# Mutating a minibinder against a Flavobacterium lipoprotein

The starting design is a helical minibinder of 75 residues, set against the strands and loops of its target, a Flavobacterium lipoprotein. All structures and binding effects here are computed, not measured.

Target: MKNGILYFTFLILFSCGNQPYELRFDKYEDLKETTNPRIKGWFPNIINSDSYDLRSDSHLNICDFVKFSYSENQSYDSIFLKNPKVTVASFQQKIKENENLKPKWFPNSEEINLNDFEIVLADGFDVARKKSTKEIFCICNPYRFPIR

Starting design: MSEEEREREREEALRELARRYREGESFSARSILESYTPYQPRYIVRRFGVSPNPSFEELERLFRRAARELVEEEQ

The binder's third helix lays Pro38, Pro41 and Arg42 against target Trp42, and the following loop runs along target residues 59 to 62. Binder Leu33 and Phe56 rest on target Tyr21, while the first helix reaches target Arg38 and Arg148. Each trial mutates the running best, initially this design.

## Trial 1: Ser55 to Gln

Binder Ser55, in a loop, grazes target Asn18. Changing it to Gln likely disfavors complex formation strongly. No reliable pose emerges, and so faint an original contact does not explain the loss.

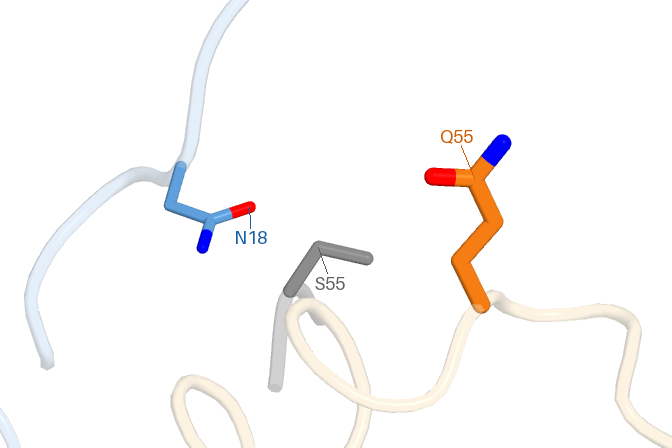
Ser55 to Gln overlaid on the earlier pose near target Asn18, with the old side chain gray, the new one orange and target residues blue. Each close-up shows one of several predicted models, with close polar atoms joined by dashes; the description keeps to bonds found in a majority of the models.

## Trial 2: Phe56 to Tyr

Binder Phe56, in the fourth helix, packs against target Tyr21. Seemingly, the Tyr variant's predicted affinity is far lower than that of the running best. Its placement is uncertain; perhaps the site cannot accommodate an added hydroxyl.

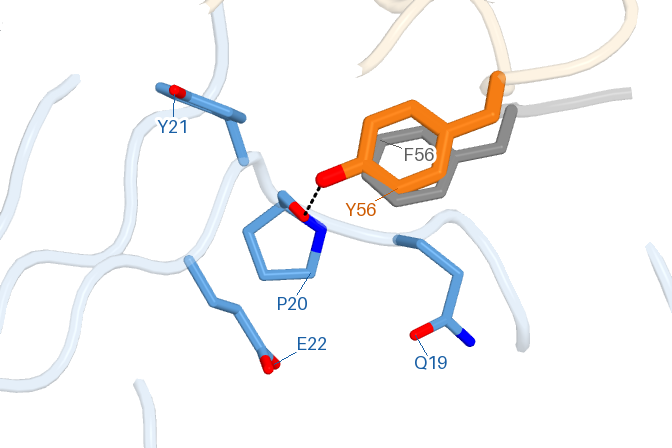
Phe56 to Tyr beside target Gln19, Pro20, Tyr21 and Glu22.

## Trial 3: Glu3 to Trp, Phe56 to Asp

Binder Glu3, in the first helix, brushes target Arg148, and Phe56 lies on target Tyr21. Here is the call for Trp3 with Asp56: predicted binding is sharply down. No dependable pose results. A charge replacing a packed ring is plausibly costly, but either mutation could be responsible.

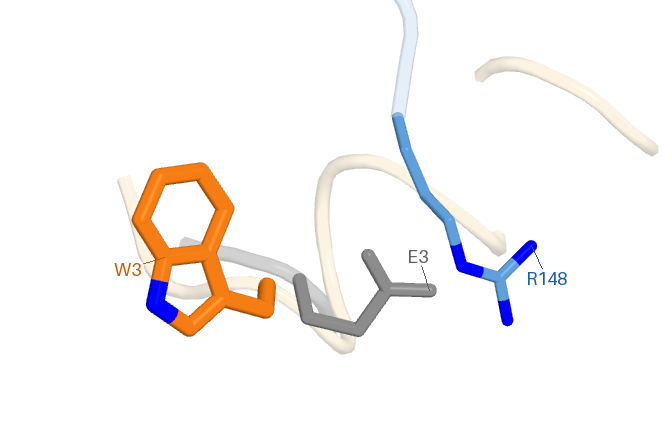
Glu3 to Trp overlaid near target Arg148.

## Trial 4: Ser35 to Ala, Pro38 to Leu

Binder Ser35 hydrogen-bonds through its backbone to target Arg38, and Pro38 nestles against target Gly41, Trp42 and Phe145. The computed affinity conferred by Ala35 and Leu38 trails that of the running best by far. The pose is unresolved. Alanine retains the backbone groups, so suspicion leans toward losing the compact proline.

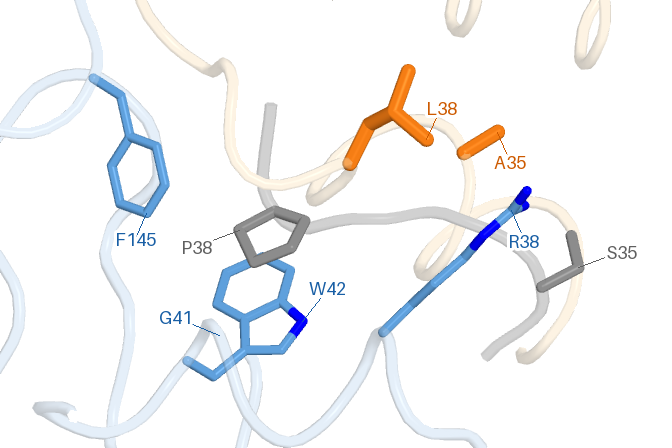
Ser35 to Ala and Pro38 to Leu overlaid near target Arg38, Gly41, Trp42 and Phe145.

## Trial 5: Thr37 to Tyr, Tyr39 to Asn

Binder Thr37, in a loop, leans on target Arg38, while Tyr39 skims target Phe145, Pro146 and Ile147. The double mutant should bind much less avidly than the running best. It finds no convincing pose, and added bulk at 37 cannot be separated from lost bulk at 39.

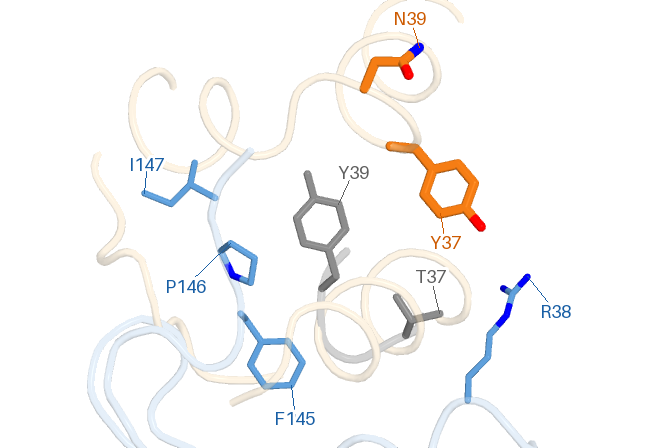
Thr37 to Tyr and Tyr39 to Asn overlaid near target Arg38 and Phe145 to Ile147.

## Trial 6: Pro38 to Val, Phe56 to Leu

Binder Pro38 sits on target Gly41, Trp42 and Phe145, and Phe56 on target Tyr21. Following these mutations, the modelled complex shows impaired binding. Its geometry is uncertain, but hydrophobic character alone seems insufficient for at least one position.

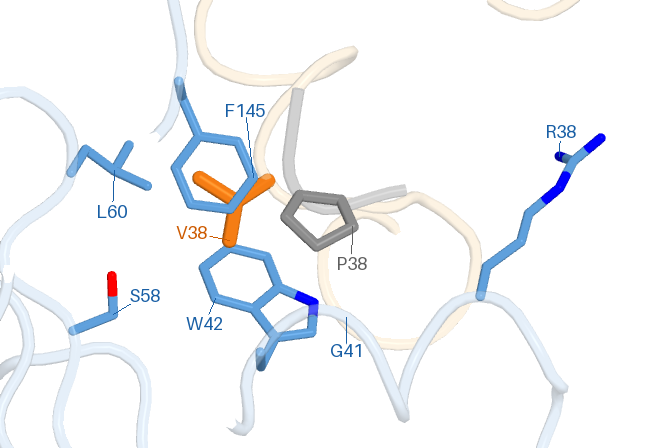
Pro38 to Val overlaid near target Gly41, Trp42 and Phe145.

## Trial 7: Glu34 to Asp

Binder Glu34, in the second helix, only brushes target Tyr21, Asn36 and Ile39. Shortening it to Asp likely favors complex formation greatly, and the mutation is carried forward.

Asp34 hydrogen-bonds to target Tyr21 and, through its backbone, to target Asn36. Binder Arg30 now packs against Tyr21 and bonds to the backbone of target Glu22. Binder Pro52 adds a backbone bond to target Asn61, although Asn53 loses its bond to target Leu60. The shorter side chain probably holds the same charge at a better distance, with less flexibility to surrender.

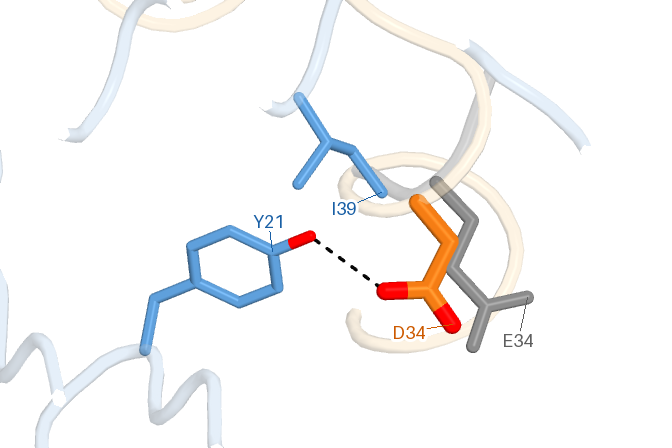
Glu34 to Asp beside target Tyr21 and Ile39.

## Trial 8: Phe56 to Ser

Binder Phe56 now covers target Gln19, Pro20 and Tyr21. Seemingly, the Ser variant's computed affinity is far below that of the running best. No trustworthy pose remains, presumably because serine cannot replace the ring's broad packing surface.

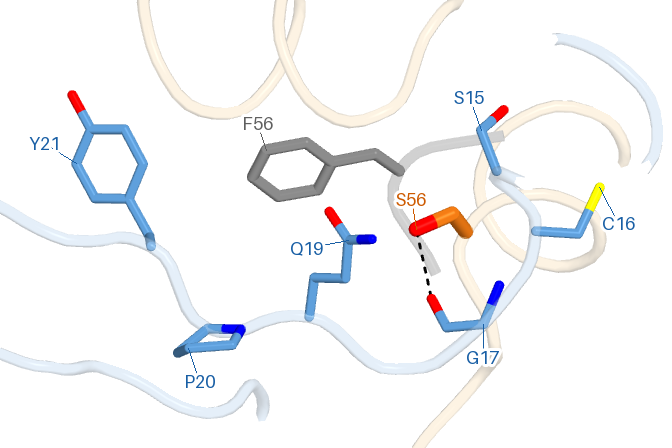
Phe56 to Ser near target Gln19, Pro20 and Tyr21.

## Trial 9: Asn53 to Gln

Binder Asn53 lies against target His59 and Ile62, hydrogen-bonding to His59 and, by its backbone, to target Asn18. Here is the call for Gln53: predicted binding is steeply down. The binder cannot be placed reliably. An extra methylene may push the amide past its partner.

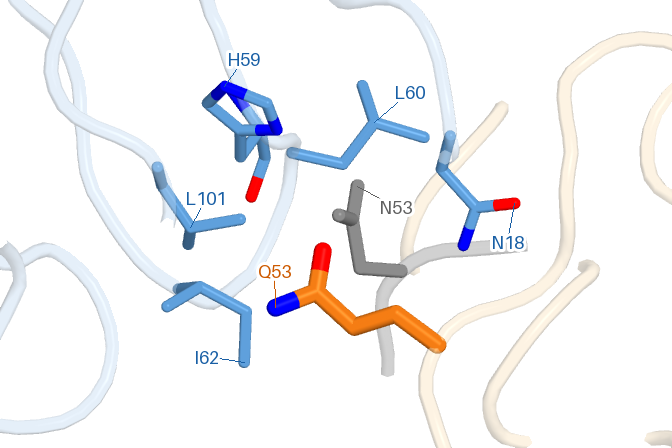
Asn53 to Gln overlaid near target Asn18, His59 and Ile62.

## Trial 10: Pro38 to Val, Phe56 to Ile

Binder Pro38 contacts target Gly41 and Trp42, and Phe56 spans target Gln19 to Tyr21. The predicted affinity conferred by Val38 and Ile56 falls far short of the running best's.

Val38 keeps proline's partners and adds target Ile147, but Ile56 reaches only Gln19. Binder Pro52 also loses its backbone-to-backbone bond with target Asn61. The shrunken contact at 56 is the likelier cause, though the mutations are not separated.

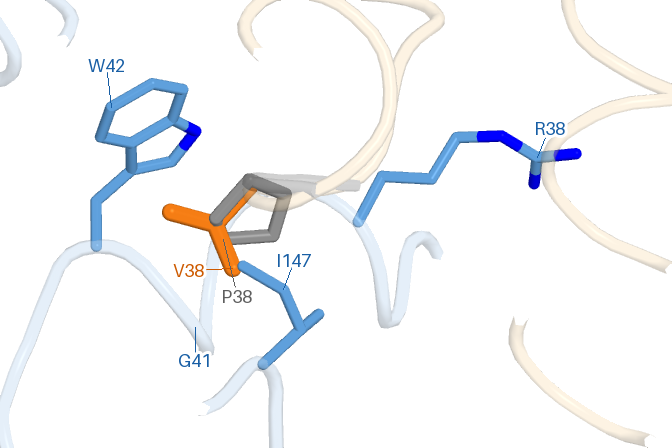
Pro38 to Val beside target Gly41, Trp42 and Ile147.

## Trial 11: Arg30 to Ser

Binder Arg30 lies along target Tyr21 and bonds to the backbone of target Glu22. The Ser mutant should bind far less avidly than the running best. No clear pose forms; serine is probably too short for either job.

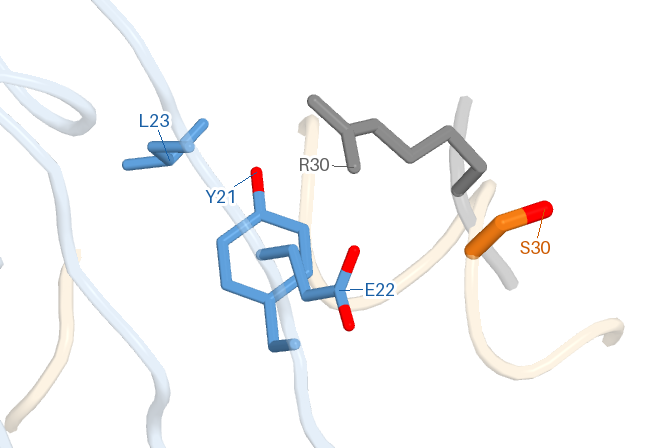
Arg30 to Ser near target Tyr21, Glu22 and Leu23.

## Trial 12: Tyr36 to Phe, Arg42 to Gln

Binder Tyr36, in a loop, grazes target Asn36, Arg38 and Trp42. Binder Arg42 packs among target Trp42, Leu60, Asn61 and Pro142, bonds to the Leu60 backbone and forms a salt bridge with target Asp64. Following both mutations, the modelled complex shows severely impaired binding. The pose is uncertain. Neutral glutamine cannot make the salt bridge, a plausible but unisolated cause.

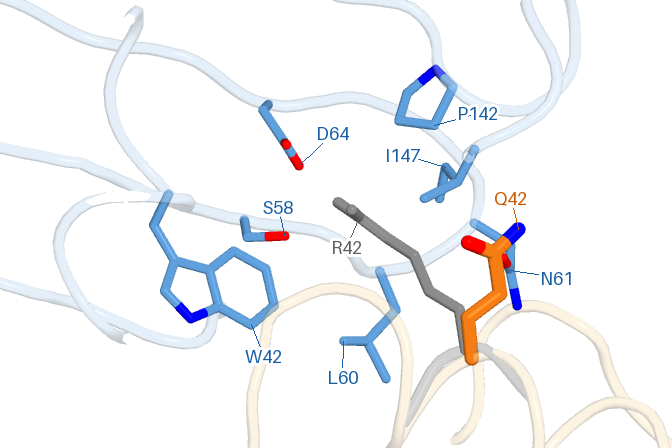
Arg42 to Gln overlaid near target Trp42, Leu60 and Asp64.

## Trial 13: Arg42 to Phe

Binder Arg42 combines packing with polar bonds to target Leu60 and Asp64. Phe here likely disfavors complex formation heavily. With no credible pose, the inference is that a ring cannot substitute for arginine's charged, hydrogen-bonding tip.

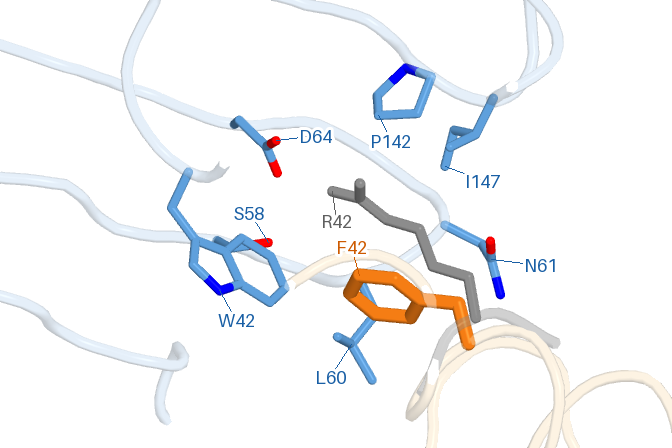
Arg42 to Phe overlaid near target Trp42, Leu60 and Asp64.

## Trial 14: Arg42 to Ala

Binder Arg42 reaches past target Leu60 to Asp64. Seemingly, the Ala variant's predicted affinity is much lower than the running best's. Again no pose is dependable. Since a small residue also fares badly, crowding alone is an unlikely explanation; all three replacements lack the positive charge.

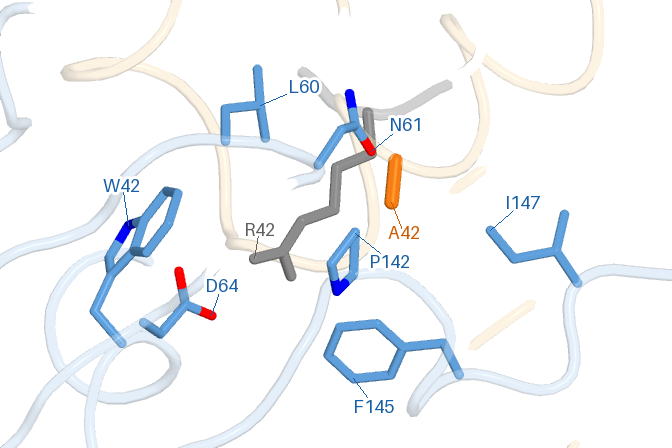
Arg42 to Ala near target Trp42, Leu60 and Asp64.

## Trial 15: Arg6 to Tyr, Gln40 to Met

Binder Arg6, in the first helix, now only skims target Arg148, and Gln40, in the third, brushes target Arg38. Here is the call for Tyr6 with Met40: predicted binding is up. Both are carried forward.

Tyr6 packs against target Phe145, while Met40 has no persistent partner. Binder Glu9 gains a salt bridge to target Lys40, and Asp34 a backbone bond to target Tyr21. Binder Leu33 settles on target Trp42 as Pro41 and Arg42 leave it, and Pro41 also leaves target Leu60. Aromatic packing and less positive charge near a basic surface may help, but neither mutation can claim the credit alone.

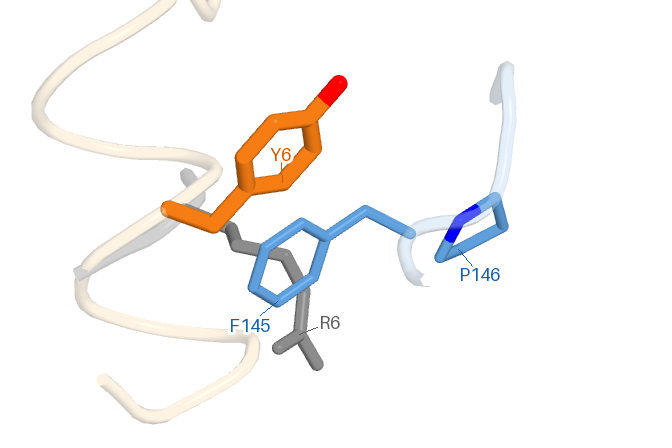
Arg6 to Tyr near target Phe145 and Pro146, with the old binder overlaid on the new pose.

## Trial 16: Tyr36 to Phe

Binder Tyr36 now hydrogen-bonds through its backbone to target Trp42. The computed affinity conferred by Phe36 exceeds that of the running best, and the mutation is kept.

The backbone bond survives. Binder Arg42 gains packing against target Leu60, while Arg46 loses its packing against target Asn61. These shifts do not clearly explain the gain. The result does point toward Gln42 as the liability in trial 12, though the background differs.

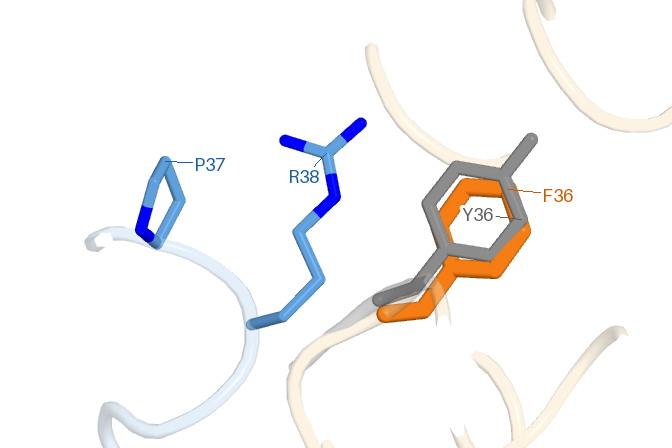
Tyr36 to Phe near target Pro37 and Arg38.

## Trial 17: Pro54 to Leu

Binder Pro54 lightly touches target Asn18 and Leu60. The Leu mutant should bind much less avidly than the running best. Its pose is indeterminate; proline's rigidity may hold this loop in shape.

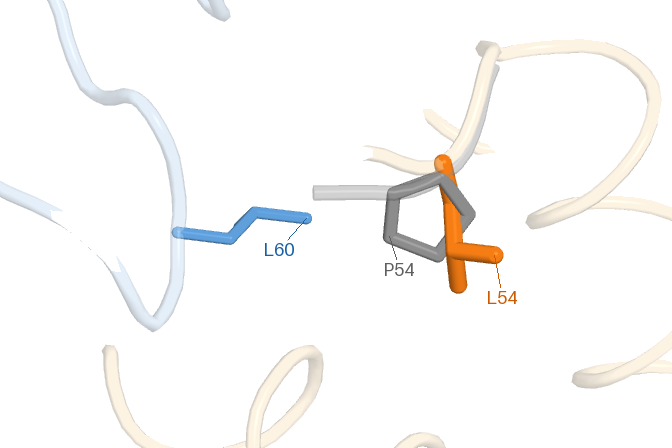
Pro54 to Leu overlaid near target Leu60.

## Trial 18: Tyr6 to Ile, Val45 to Trp

Binder Tyr6 rests on target Phe145, and Val45, in the third helix, grazes target Leu60 and Asn61. Following these mutations, the modelled complex shows greatly impaired binding. No firm pose emerges. Lost aromatic packing, crowding by tryptophan, or both could be responsible.

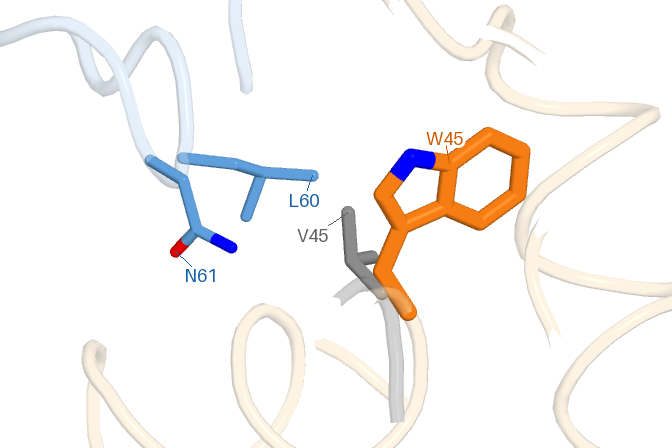
Val45 to Trp overlaid near target Leu60 and Asn61.

## Trial 19: Arg46 to Gly

Binder Arg46, in the third helix, bonds to the backbone of target Phe145 and packs against target Ile147. Gly here likely leaves complex formation about unaffected, so the running best stands. Gly46 merely brushes target Asn61, while binder Val45 now packs against it, perhaps compensating. A visible contact need not be an essential one.

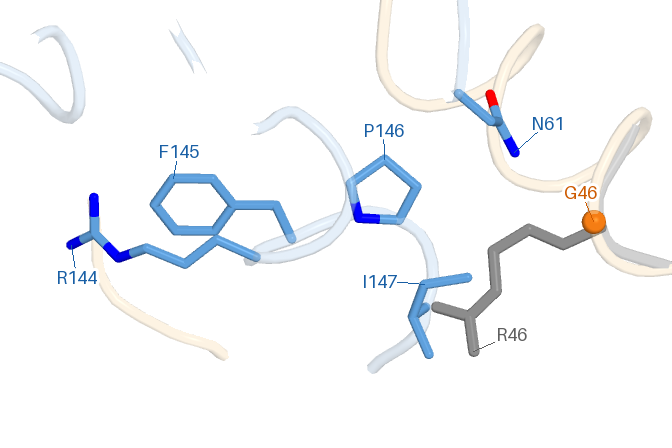
Arg46 to Gly near target Asn61, Phe145 and Ile147.

## The final design

The best design, from trial 16, carries Tyr6, Asp34, Phe36 and Met40. It is predicted to bind far better than the start, with a confidently modelled interface.

Final design: MSEEEYEREREEALRELARRYREGESFSARSILDSFTPYMPRYIVRRFGVSPNPSFEELERLFRRAARELVEEEQ

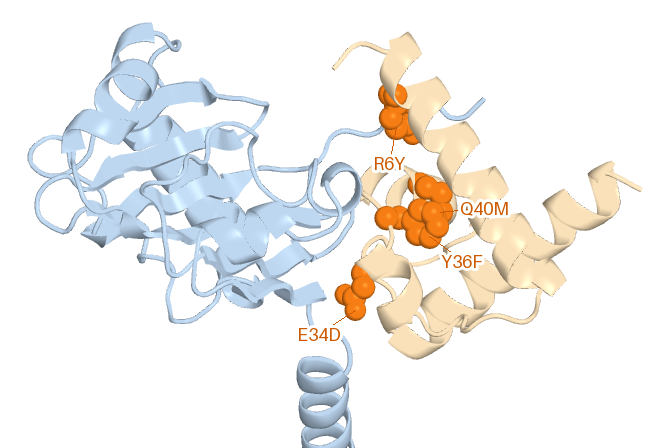
The final complex, with the target pale blue, the binder pale orange and side chains that differ from the start as orange spheres.

## What this target wants

Around target Tyr21, the predictions favor a short hydrogen-bonding Asp at binder position 34, a long Arg at 30 and an unsubstituted Phe ring at 56. Toward target Leu60 and Asp64, they favor Arg42, which supplies both reach and charge. They also favor keeping the binder's Asn53, Pro54 and Ser55 loop intact, and Phe over Tyr at 36.

Evidence from paired mutations is weaker, but supports binder Pro38 against target Trp42 and Tyr6 against target Phe145. In the final model, first-helix glutamates also pair with target Lys40 and Arg148, while binder Arg46 appears dispensable.

The changes to avoid, by these predictions, are neutralizing position 42, shrinking 30, shrinking or hydroxylating 56, and enlarging the loop residues at 53 to 55.